Target, acylphosphatase: MSDEARITAWVRGRVQGVGFRWFTRENALEIGGLTGFALNLDDGRVQVVAEGPRENCHRLLDWLRSGDTPGRVDGVTEIWDTPRGGYEGFQVR

Starting binder, a nanobody (VHH) of 122 residues: QWQLVESGGGLVQAGGSLRLSCTASGFIFRLSAMGWYRQTAGNEREWVAAIAPSGSTEYADSVKGRFTISRDNAKNTVYLQMNSLKPEDTAVYYCAALEPYSRDSKLGKIYWGQGTPVTVSS

The two are predicted to dock like this:
Amino acid sequence: MSDEARITAWVRGRVQGVGFRWFTRENALEIGGLTGFALNLDDGRVQVVAEGPRENCHRLLDWLRSGDTPGRVDGVTEIWDTPRGGYEGFQVR
Amino acid sequence: QWQLVESGGGLVQAGGSLRLSCTASGFIFRLSAMGWYRQTAGNEREWVAAIAPSGSTEYADSVKGRFTISRDNAKNTVYLQMNSLKPEDTAVYYCAALEPYSRDSKLGKIYWGQGTPVTVSS
Repeated sequence: MSDEARITAWVRGRVQGVGFRWFTRENALEIGGLTGFALNLDDGRVQVVAEGPRENCHRLLDWLRSGDTPGRVDGVTEIWDTPRGGYEGFQVR
Repeated sequence: QWQLVESGGGLVQAGGSLRLSCTASGFIFRLSAMGWYRQTAGNEREWVAAIAPSGSTEYADSVKGRFTISRDNAKNTVYLQMNSLKPEDTAVYYCAALEPYSRDSKLGKIYWGQGTPVTVSS
């Protein structure tokens, strides 16, 4: 039985204009099985929404916190939920 | 082990061109997303361009129309063609690679080269 999840993460730091959303998508595609998006928010944060196997969502979250991202991540706040569906691939918005 | 080696930097007059190269030591280069960044003294590293394994590209606004990123998977090399260079393009240029995800890696790491300096004189 698949253990599917949804994560919404809000990423603070120097994360806009640094290729962060682009590399987030590429990382999600490499992990595989993830749909969702990365979105610049008006307050300078990036919102990352990912749906897929729970383990794969954890891997993406771990990357966001890893210090190996573009720019500088000062913090990540996340919530977990059940998948809602409706995403086509993983998009940069 | 992954290694990235940049070359092609140097001194060039404004309006000139340079082509930077970054050769990867890694047998899975064709699966790696690649990028170029640059850094001036006292400032944080600035993103310049990126290219996906698919060939899809994206550029920082400051370089759109002047710089072109490309890749040659047979040579494990990513390029940055820099045209119409300006003094403000002066920086150390770094190659970046996103490690393809594998079962032995828990994180998709970004690997960085050592940098190649570019100086654009007026």

The site centred on a helical face of the target, where the aromatic Trp22, Phe23 and Trp63 lay among polar residues such as Glu26, Asn27, Glu30 and Arg59. The binder's CDR1 and CDR2 met Trp22, while its CDR3 covered Phe23, Glu30, Trp63 and the loop bearing Pro70. The binder's framework also took part, reaching the target's Val18 loop and the strand residues Arg14 and Arg72.

All structures and binding outcomes described here were computed, and none was measured experimentally. Residues are numbered sequentially along each chain, without an antibody numbering scheme.

## Trial 1: A33F

The binder's Ala33, in CDR1, rested against the target's Trp22 and Glu26. Placed in the starting design, A33F seemed unfavorable to predicted binding. The variant could not be positioned reliably on the target, perhaps because a phenyl ring needed more room than this space offered.

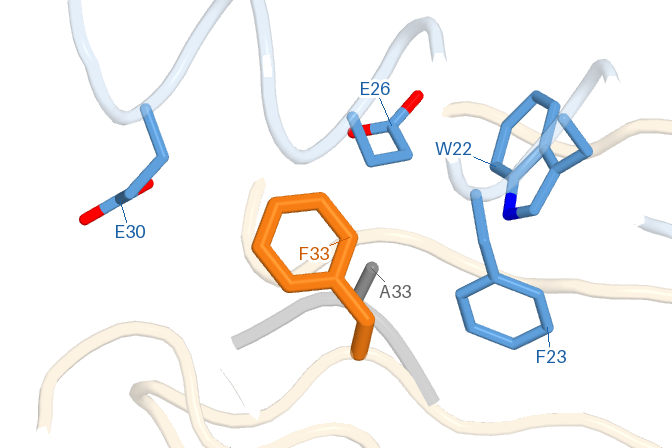
A33F, with the old side chain in gray, the new one in orange and the target's Trp22, Phe23, Glu26 and Glu30 in blue. Here and below, any dashes link polar atoms that lie close in one sampled model; the description keeps to bonds found in a majority of the models.

## Trial 2: K106R

In CDR3, Lys106 made no persistent contact with the target. After K106R, the modelled interface was plausibly as stable as before. Arginine kept the positive charge and likewise found no steady partner, and the starting design remained the current lead.

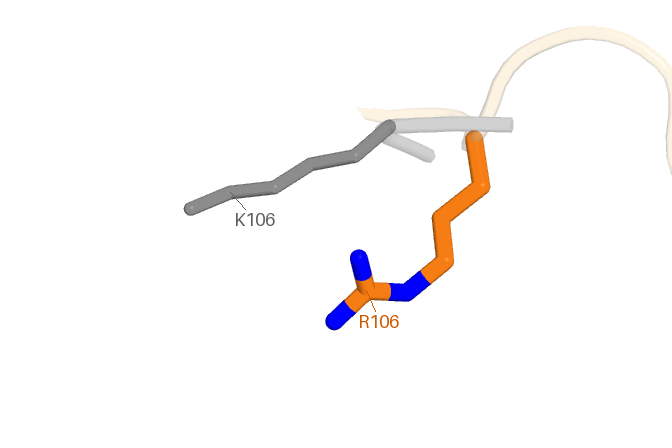
K106R, with the old binder laid onto the new pose and no target residue near enough to be drawn.

## Trial 3: I110W

Ile110 of CDR3 lay against the target's Phe23, Thr69 and Pro70. Predicted affinity rose sharply with I110W, and the variant became the current lead. Tryptophan kept those partners and added packing and a backbone hydrogen bond with the target's Asp68. Elsewhere, the binder's Ala33 and Ala50 gained contact with Phe23, and its Leu98 with Trp63, although its Tyr101 lost a backbone hydrogen bond to Glu30. The broad indole probably filled the space between helix and loop better than isoleucine had.

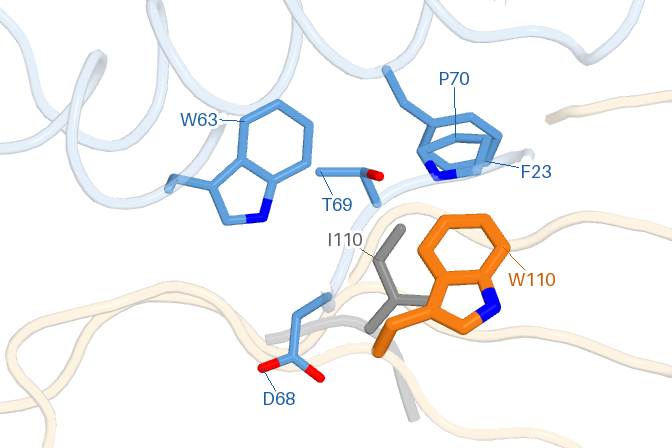
I110W beside the target's Phe23, Trp63, Asp68, Thr69 and Pro70.

## Trial 4: A50Y

Ala50, in CDR2, touched the target's Trp22 and Phe23. With A50Y, the binder was predicted to bind far less tightly. No dependable arrangement of the complex emerged, which suggested that the two aromatic residues left room for a methyl group but not for another ring.

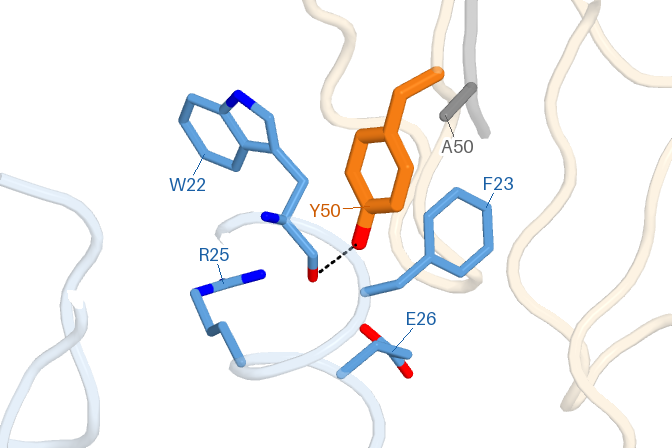
A50Y beside the target's Trp22, Phe23, Arg25 and Glu26.

## Trial 5: L98I

Leu98 of CDR3 sat among the target's Phe23, Asn27 and Trp63. On substitution with isoleucine, computed binding fell steeply, and the binder's placement became uncertain. The two side chains are isomers of similar hydrophobicity, so shape was the likely cause: isoleucine branches next to the backbone and may have fitted this recess poorly.

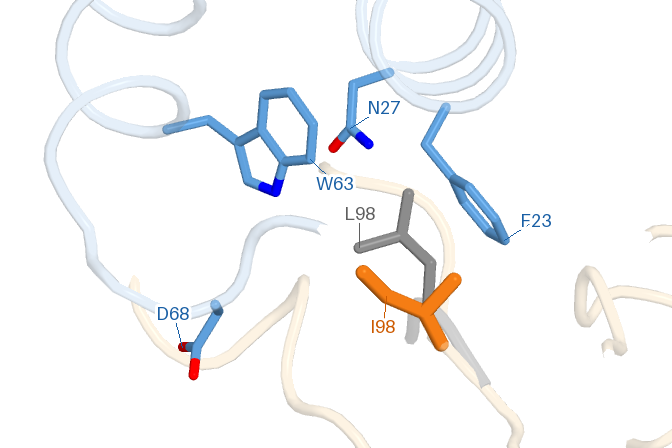
L98I among the target's Phe23, Asn27, Trp63 and Asp68.

## Trial 6: Y101M

Tyr101, also in CDR3, contacted the target's Glu30, Ile31 and Arg59. In the current lead, Y101M seemed highly unfavorable to predicted binding. There was no trustworthy complex from which to read new contacts, but flexible methionine may have supported the loop's shape less well than a rigid ring.

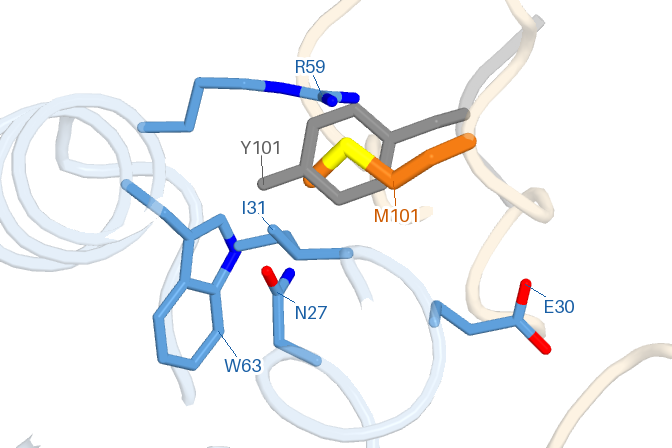
Y101M near the target's Asn27, Glu30, Ile31, Arg59 and Trp63.

## Trial 7: L98Q

L98Q placed an amide where the binder's leucine had met the target's Phe23, Asn27 and Trp63. The modelled interface was plausibly much less stable, and no binding mode was well defined. Burying a polar group between aromatic residues probably cost more than any hydrogen bond to Asn27 could repay.

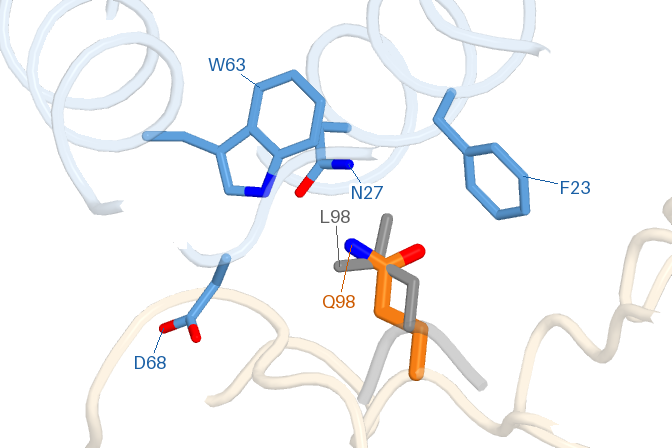
L98Q among the target's Phe23, Asn27, Trp63 and Asp68.

## Trial 8: A33R

The binder's Ala33 now touched the target's Trp22, Phe23 and Glu26. With A33R, predicted affinity dropped greatly, and the binder could not be placed with confidence. Although arginine can pair with glutamate, its bulk probably outweighed that opportunity, in keeping with the result for phenylalanine.

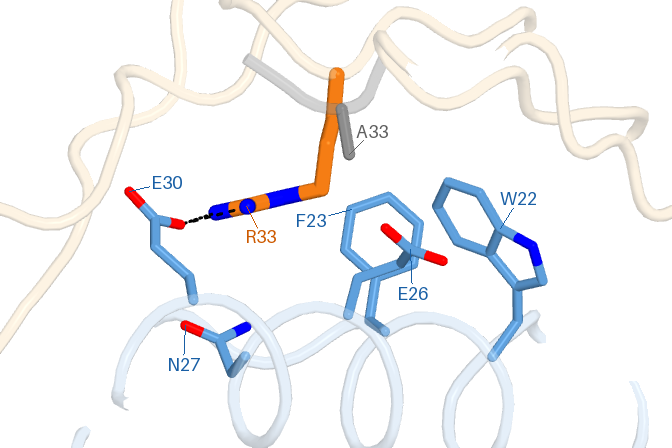
A33R beside the target's Trp22, Phe23, Glu26, Asn27 and Glu30.

## Trial 9: L31I+I51W+P53N+Y101V

Leu31 in CDR1 and Ile51 and Pro53 in CDR2 only grazed the target's Glu30, Trp22 and Glu26, respectively, whereas the binder's Tyr101 lay against Glu30, Ile31 and Arg59. With all four substitutions, the modelled binder appeared to bind far less tightly.

Val101 made a backbone hydrogen bond to the target's Asn27 and contacted Asn27, Ile31, Arg59 and Trp63. Trp51 remained marginal, and Ile31 and Asn53 had no steady partners. Among other shifts, the binder's Arg30 gained a salt bridge to the target's Glu30, while its Ala33, Arg45 and Leu98 each lost an interaction. The new contacts may have come at the expense of the central fit, but no single substitution could be blamed.

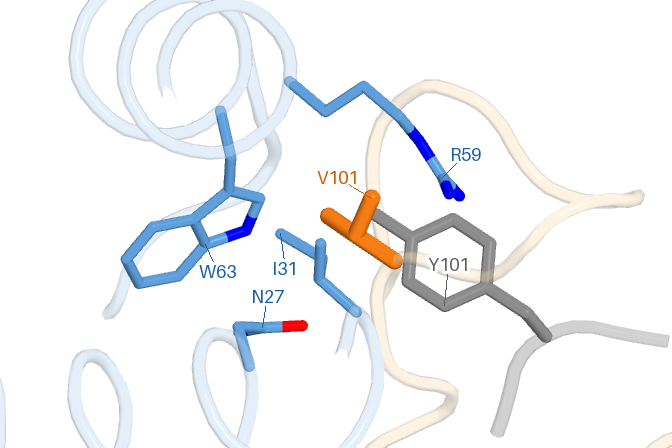
Y101V near the target's Asn27, Ile31, Arg59 and Trp63, with the old binder laid onto the new pose.

## Trial 10: Y101P

Y101P replaced the same CDR3 tyrosine, which met the target's Glu30, Ile31 and Arg59. It seemed favorable to predicted binding and was carried into the current lead. Proline retained only the contact with Glu30, so the contacts did not explain the gain. Its ring may have restrained the loop in a suitable shape, as methionine could not.

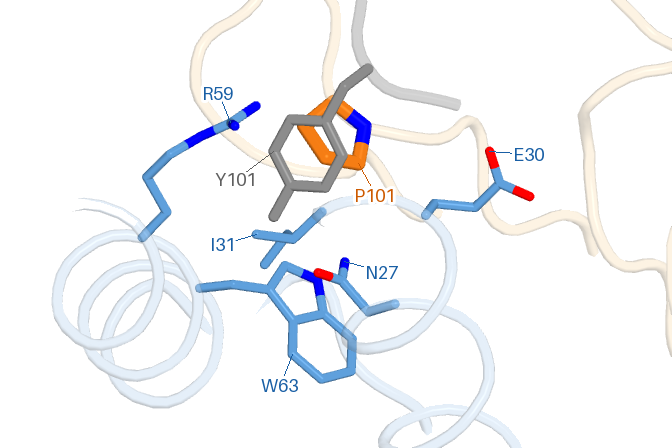
Y101P near the target's Asn27, Glu30, Ile31, Arg59 and Trp63.

## Trial 11: A33M+I51Y+A52V+E58I

All four binder positions bordered the target's Trp22. Ala52 and Glu58 of CDR2 rested on it, Ile51 brushed it, and Ala33 touched it along with Phe23 and Glu26. After the combined change, the computed interface was plausibly far less stable, and its geometry was unresolved. Crowding around Trp22 was a reasonable explanation, although the individual effects could not be separated.

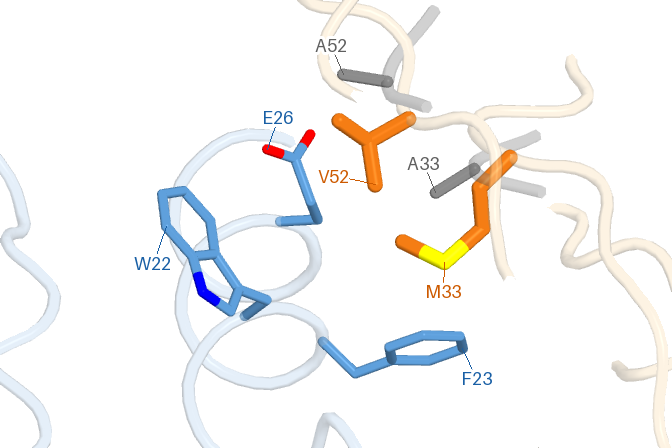
A33M+A52V beside the target's Trp22, Phe23 and Glu26.

## Trial 12: G108A

In the current lead, Gly108 of CDR3 only skimmed the target's Asn27, Trp63 and Asp68. Predicted affinity rose with G108A, which was retained. The new methyl group settled against Trp63, probably filling a small gap and perhaps also stiffening the loop.

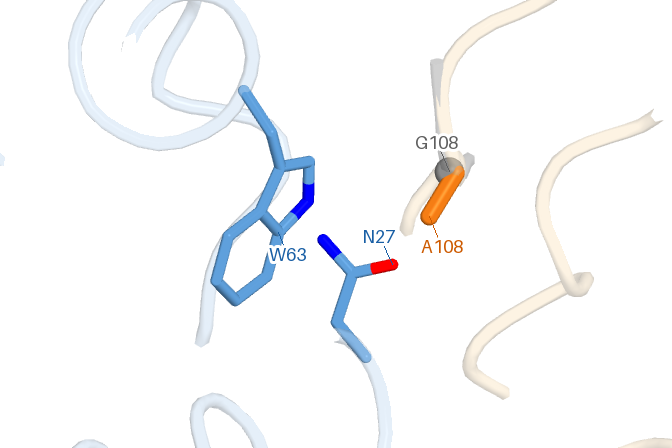
G108A beside the target's Asn27 and Trp63.

## Trial 13: P100Q

Pro100 of CDR3 leaned on the target's Glu30. With P100Q, the modelled binder appeared to bind about as tightly, and the current lead was unchanged. Glutamine preserved the contact, which evidently did not require proline, although the binder's Ser102 lost a backbone hydrogen bond to the target's Arg59.

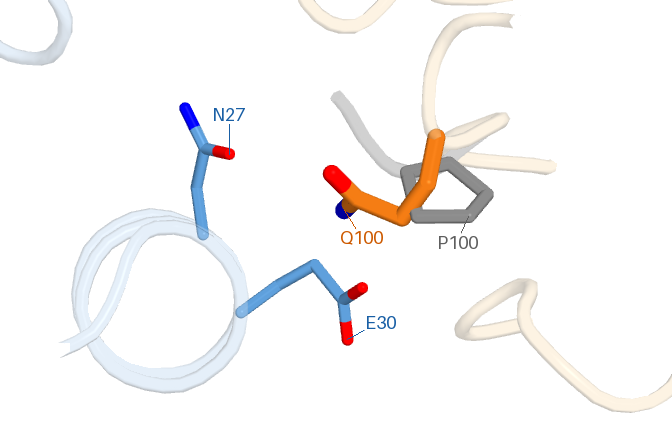
P100Q beside the target's Asn27 and Glu30.

## Trial 14: L107I

Leu107 of CDR3 contacted the target's Arg59 and Asp62. Computed binding held steady after L107I, which was not adopted. Isoleucine touched Asp62 and Trp63, and the hydrogen bond from the binder's Ser102 was again lost. This position seemed less sensitive to branching than position 98.

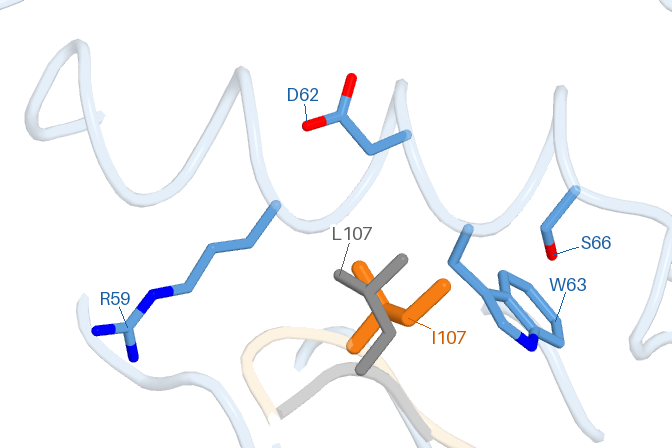
L107I near the target's Arg59, Asp62, Trp63 and Ser66.

## Trial 15: L31V+A50L+I51Q+P101R

The binder's Ala50 lay against the target's Trp22 and Phe23, and its Pro101 now against Glu30 and Ile31. Its Leu31 and Ile51 made glancing contact with Glu30 and Trp22, respectively. Together, the substitutions seemed strongly unfavorable to predicted binding and yielded no reliable complex. Added bulk at position 50 and loss of the proline's restraint were both plausible causes, but neither was isolated.

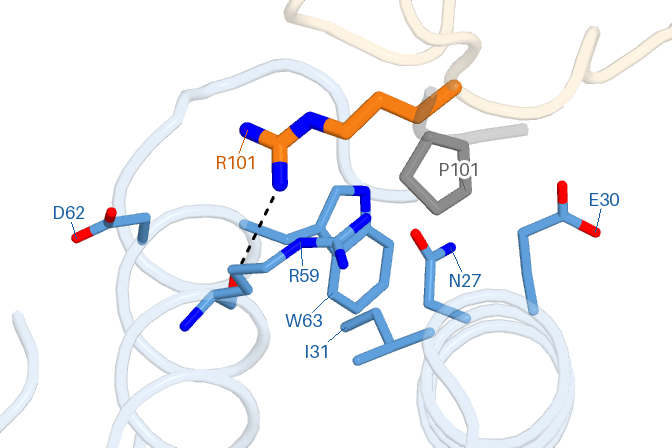
P101R near the target's Asn27, Glu30, Ile31, Arg59, Asp62 and Trp63.

## Trial 16: I51T

Ile51 of CDR2 scarcely reached the target's Trp22. After I51T, the predicted interface was plausibly as stable as before, and the current lead kept isoleucine. Threonine was equally peripheral, while the binder's Leu107 gained contact with the target's Trp63. The side chain at position 51 probably contributed little to the interface.

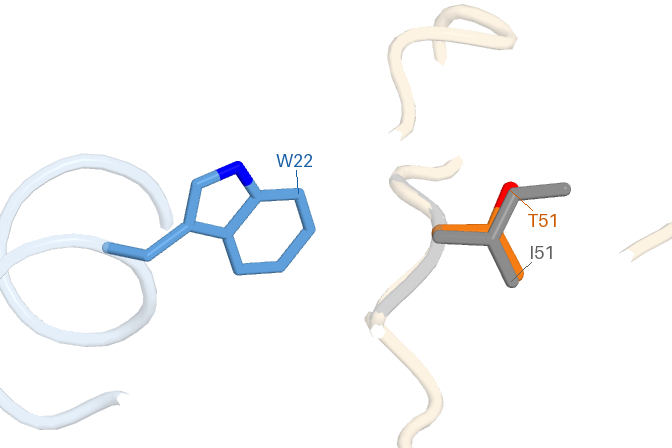
I51T near the target's Trp22.

## Trial 17: A52Y

The neighboring binder residue, Ala52, rested directly on the target's Trp22. With A52Y, the binder was expected to bind far less tightly, and no convincing placement was found. As at positions 33 and 50, a large side chain probably prevented close approach to the helix.

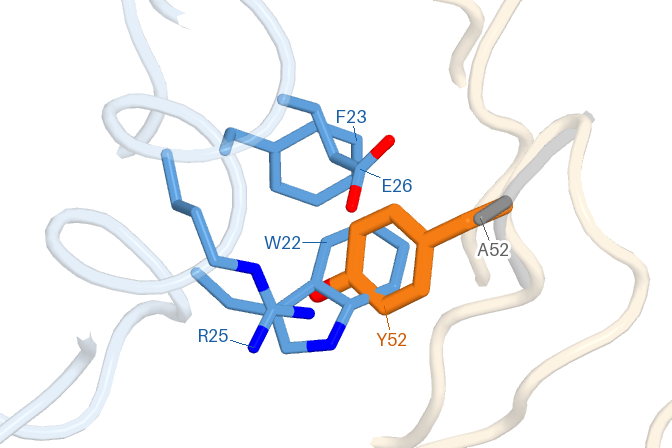
A52Y beside the target's Trp22, Phe23, Arg25 and Glu26, with the variant laid onto the earlier design's pose.

## Trial 18: L31R+S32L+M34I+K106P

In CDR1, Leu31 lightly touched the target's Glu30, Ser32 had no steady partner, and Met34 grazed the target's Phe23. Lys106 of CDR3 by now made a backbone hydrogen bond to the target's Arg59. Computed binding went up with the four substitutions, and the variant became the current lead.

Arg31 formed a salt bridge with Glu30, Leu32 made no lasting contact, and Ile34 and Pro106 only brushed Phe23 and Arg59, respectively. The binder's Ala52 gained contact with Glu26, while its Ala33 lost Trp22 and its Ser102 lost the hydrogen bond to Arg59. The charge pair and a stiffer CDR3 may have outweighed the losses, but the gain could be assigned only to the set.

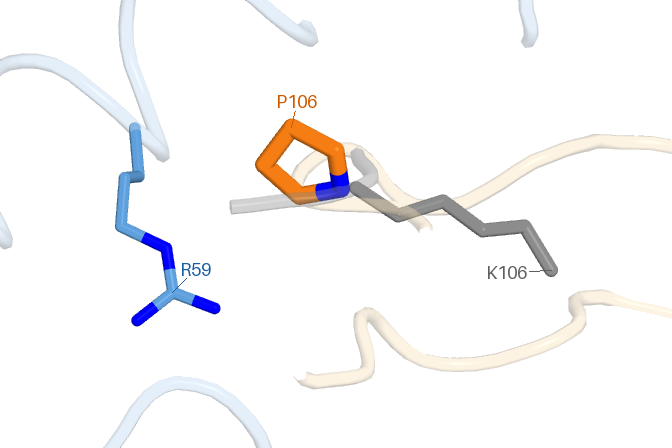
K106P beside the target's Arg59.

## The resulting design and the target's preferences

The best design overall carried L31R+S32L+M34I+Y101P+K106P+G108A+I110W. It was predicted to bind far better than the starting nanobody, through a confidently modelled interface.

Final sequence: QWQLVESGGGLVQAGGSLRLSCTASGFIFRRLAIGWYRQTAGNEREWVAAIAPSGSTEYADSVKGRFTISRDNAKNTVYLQMNSLKPEDTAVYYCAALEPPSRDSPLAKWYWGQGTPVTVSS

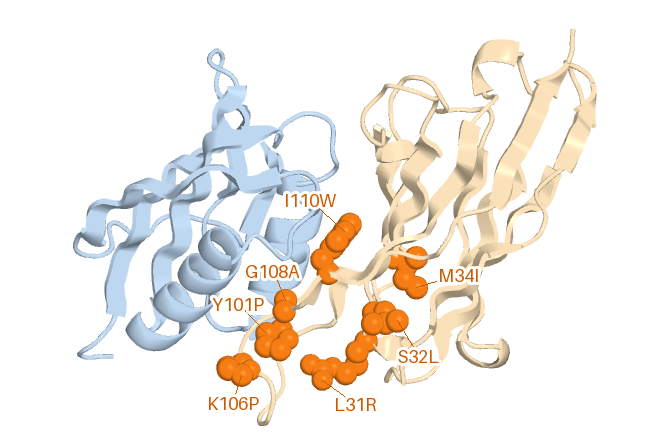
The final complex, with the target in pale blue, the binder in pale orange and the side chains that differ from the start as orange spheres.

The predictions favored a binder with closely fitted hydrophobic side chains in CDR3: tryptophan at 110 against the target's Phe23 and its loop from Asp68 to Pro70, leucine at 98 between Phe23 and Trp63, and alanine at 108 against Trp63. Proline was preferred at 101, possibly for its effect on the loop. Arginine at 31 complemented the target's Glu30, although it, like proline at 106, was assessed only within a group.

The binder's framework supplied contacts present in both the starting and final designs. Its Glu44 paired with the target's Arg14 and Arg72, its Arg45 made a backbone hydrogen bond to Arg14, its Tyr37 hydrogen-bonded to the backbone of Val18, and its Trp47 covered Val18 and Gly19. These positions were never varied, so their requirements remained untested. Binder positions 51, 100 and 107 each tolerated a single substitution without predicted benefit.

Facing the target's Trp22, Phe23 and Glu26, the predictions favored keeping the binder's surface low, with alanine at 33, 50 and 52. They argued against bulky residues at those three positions, even one of complementary charge at 33, against β-branched or polar replacements for Leu98, and against a flexible side chain such as methionine at 101.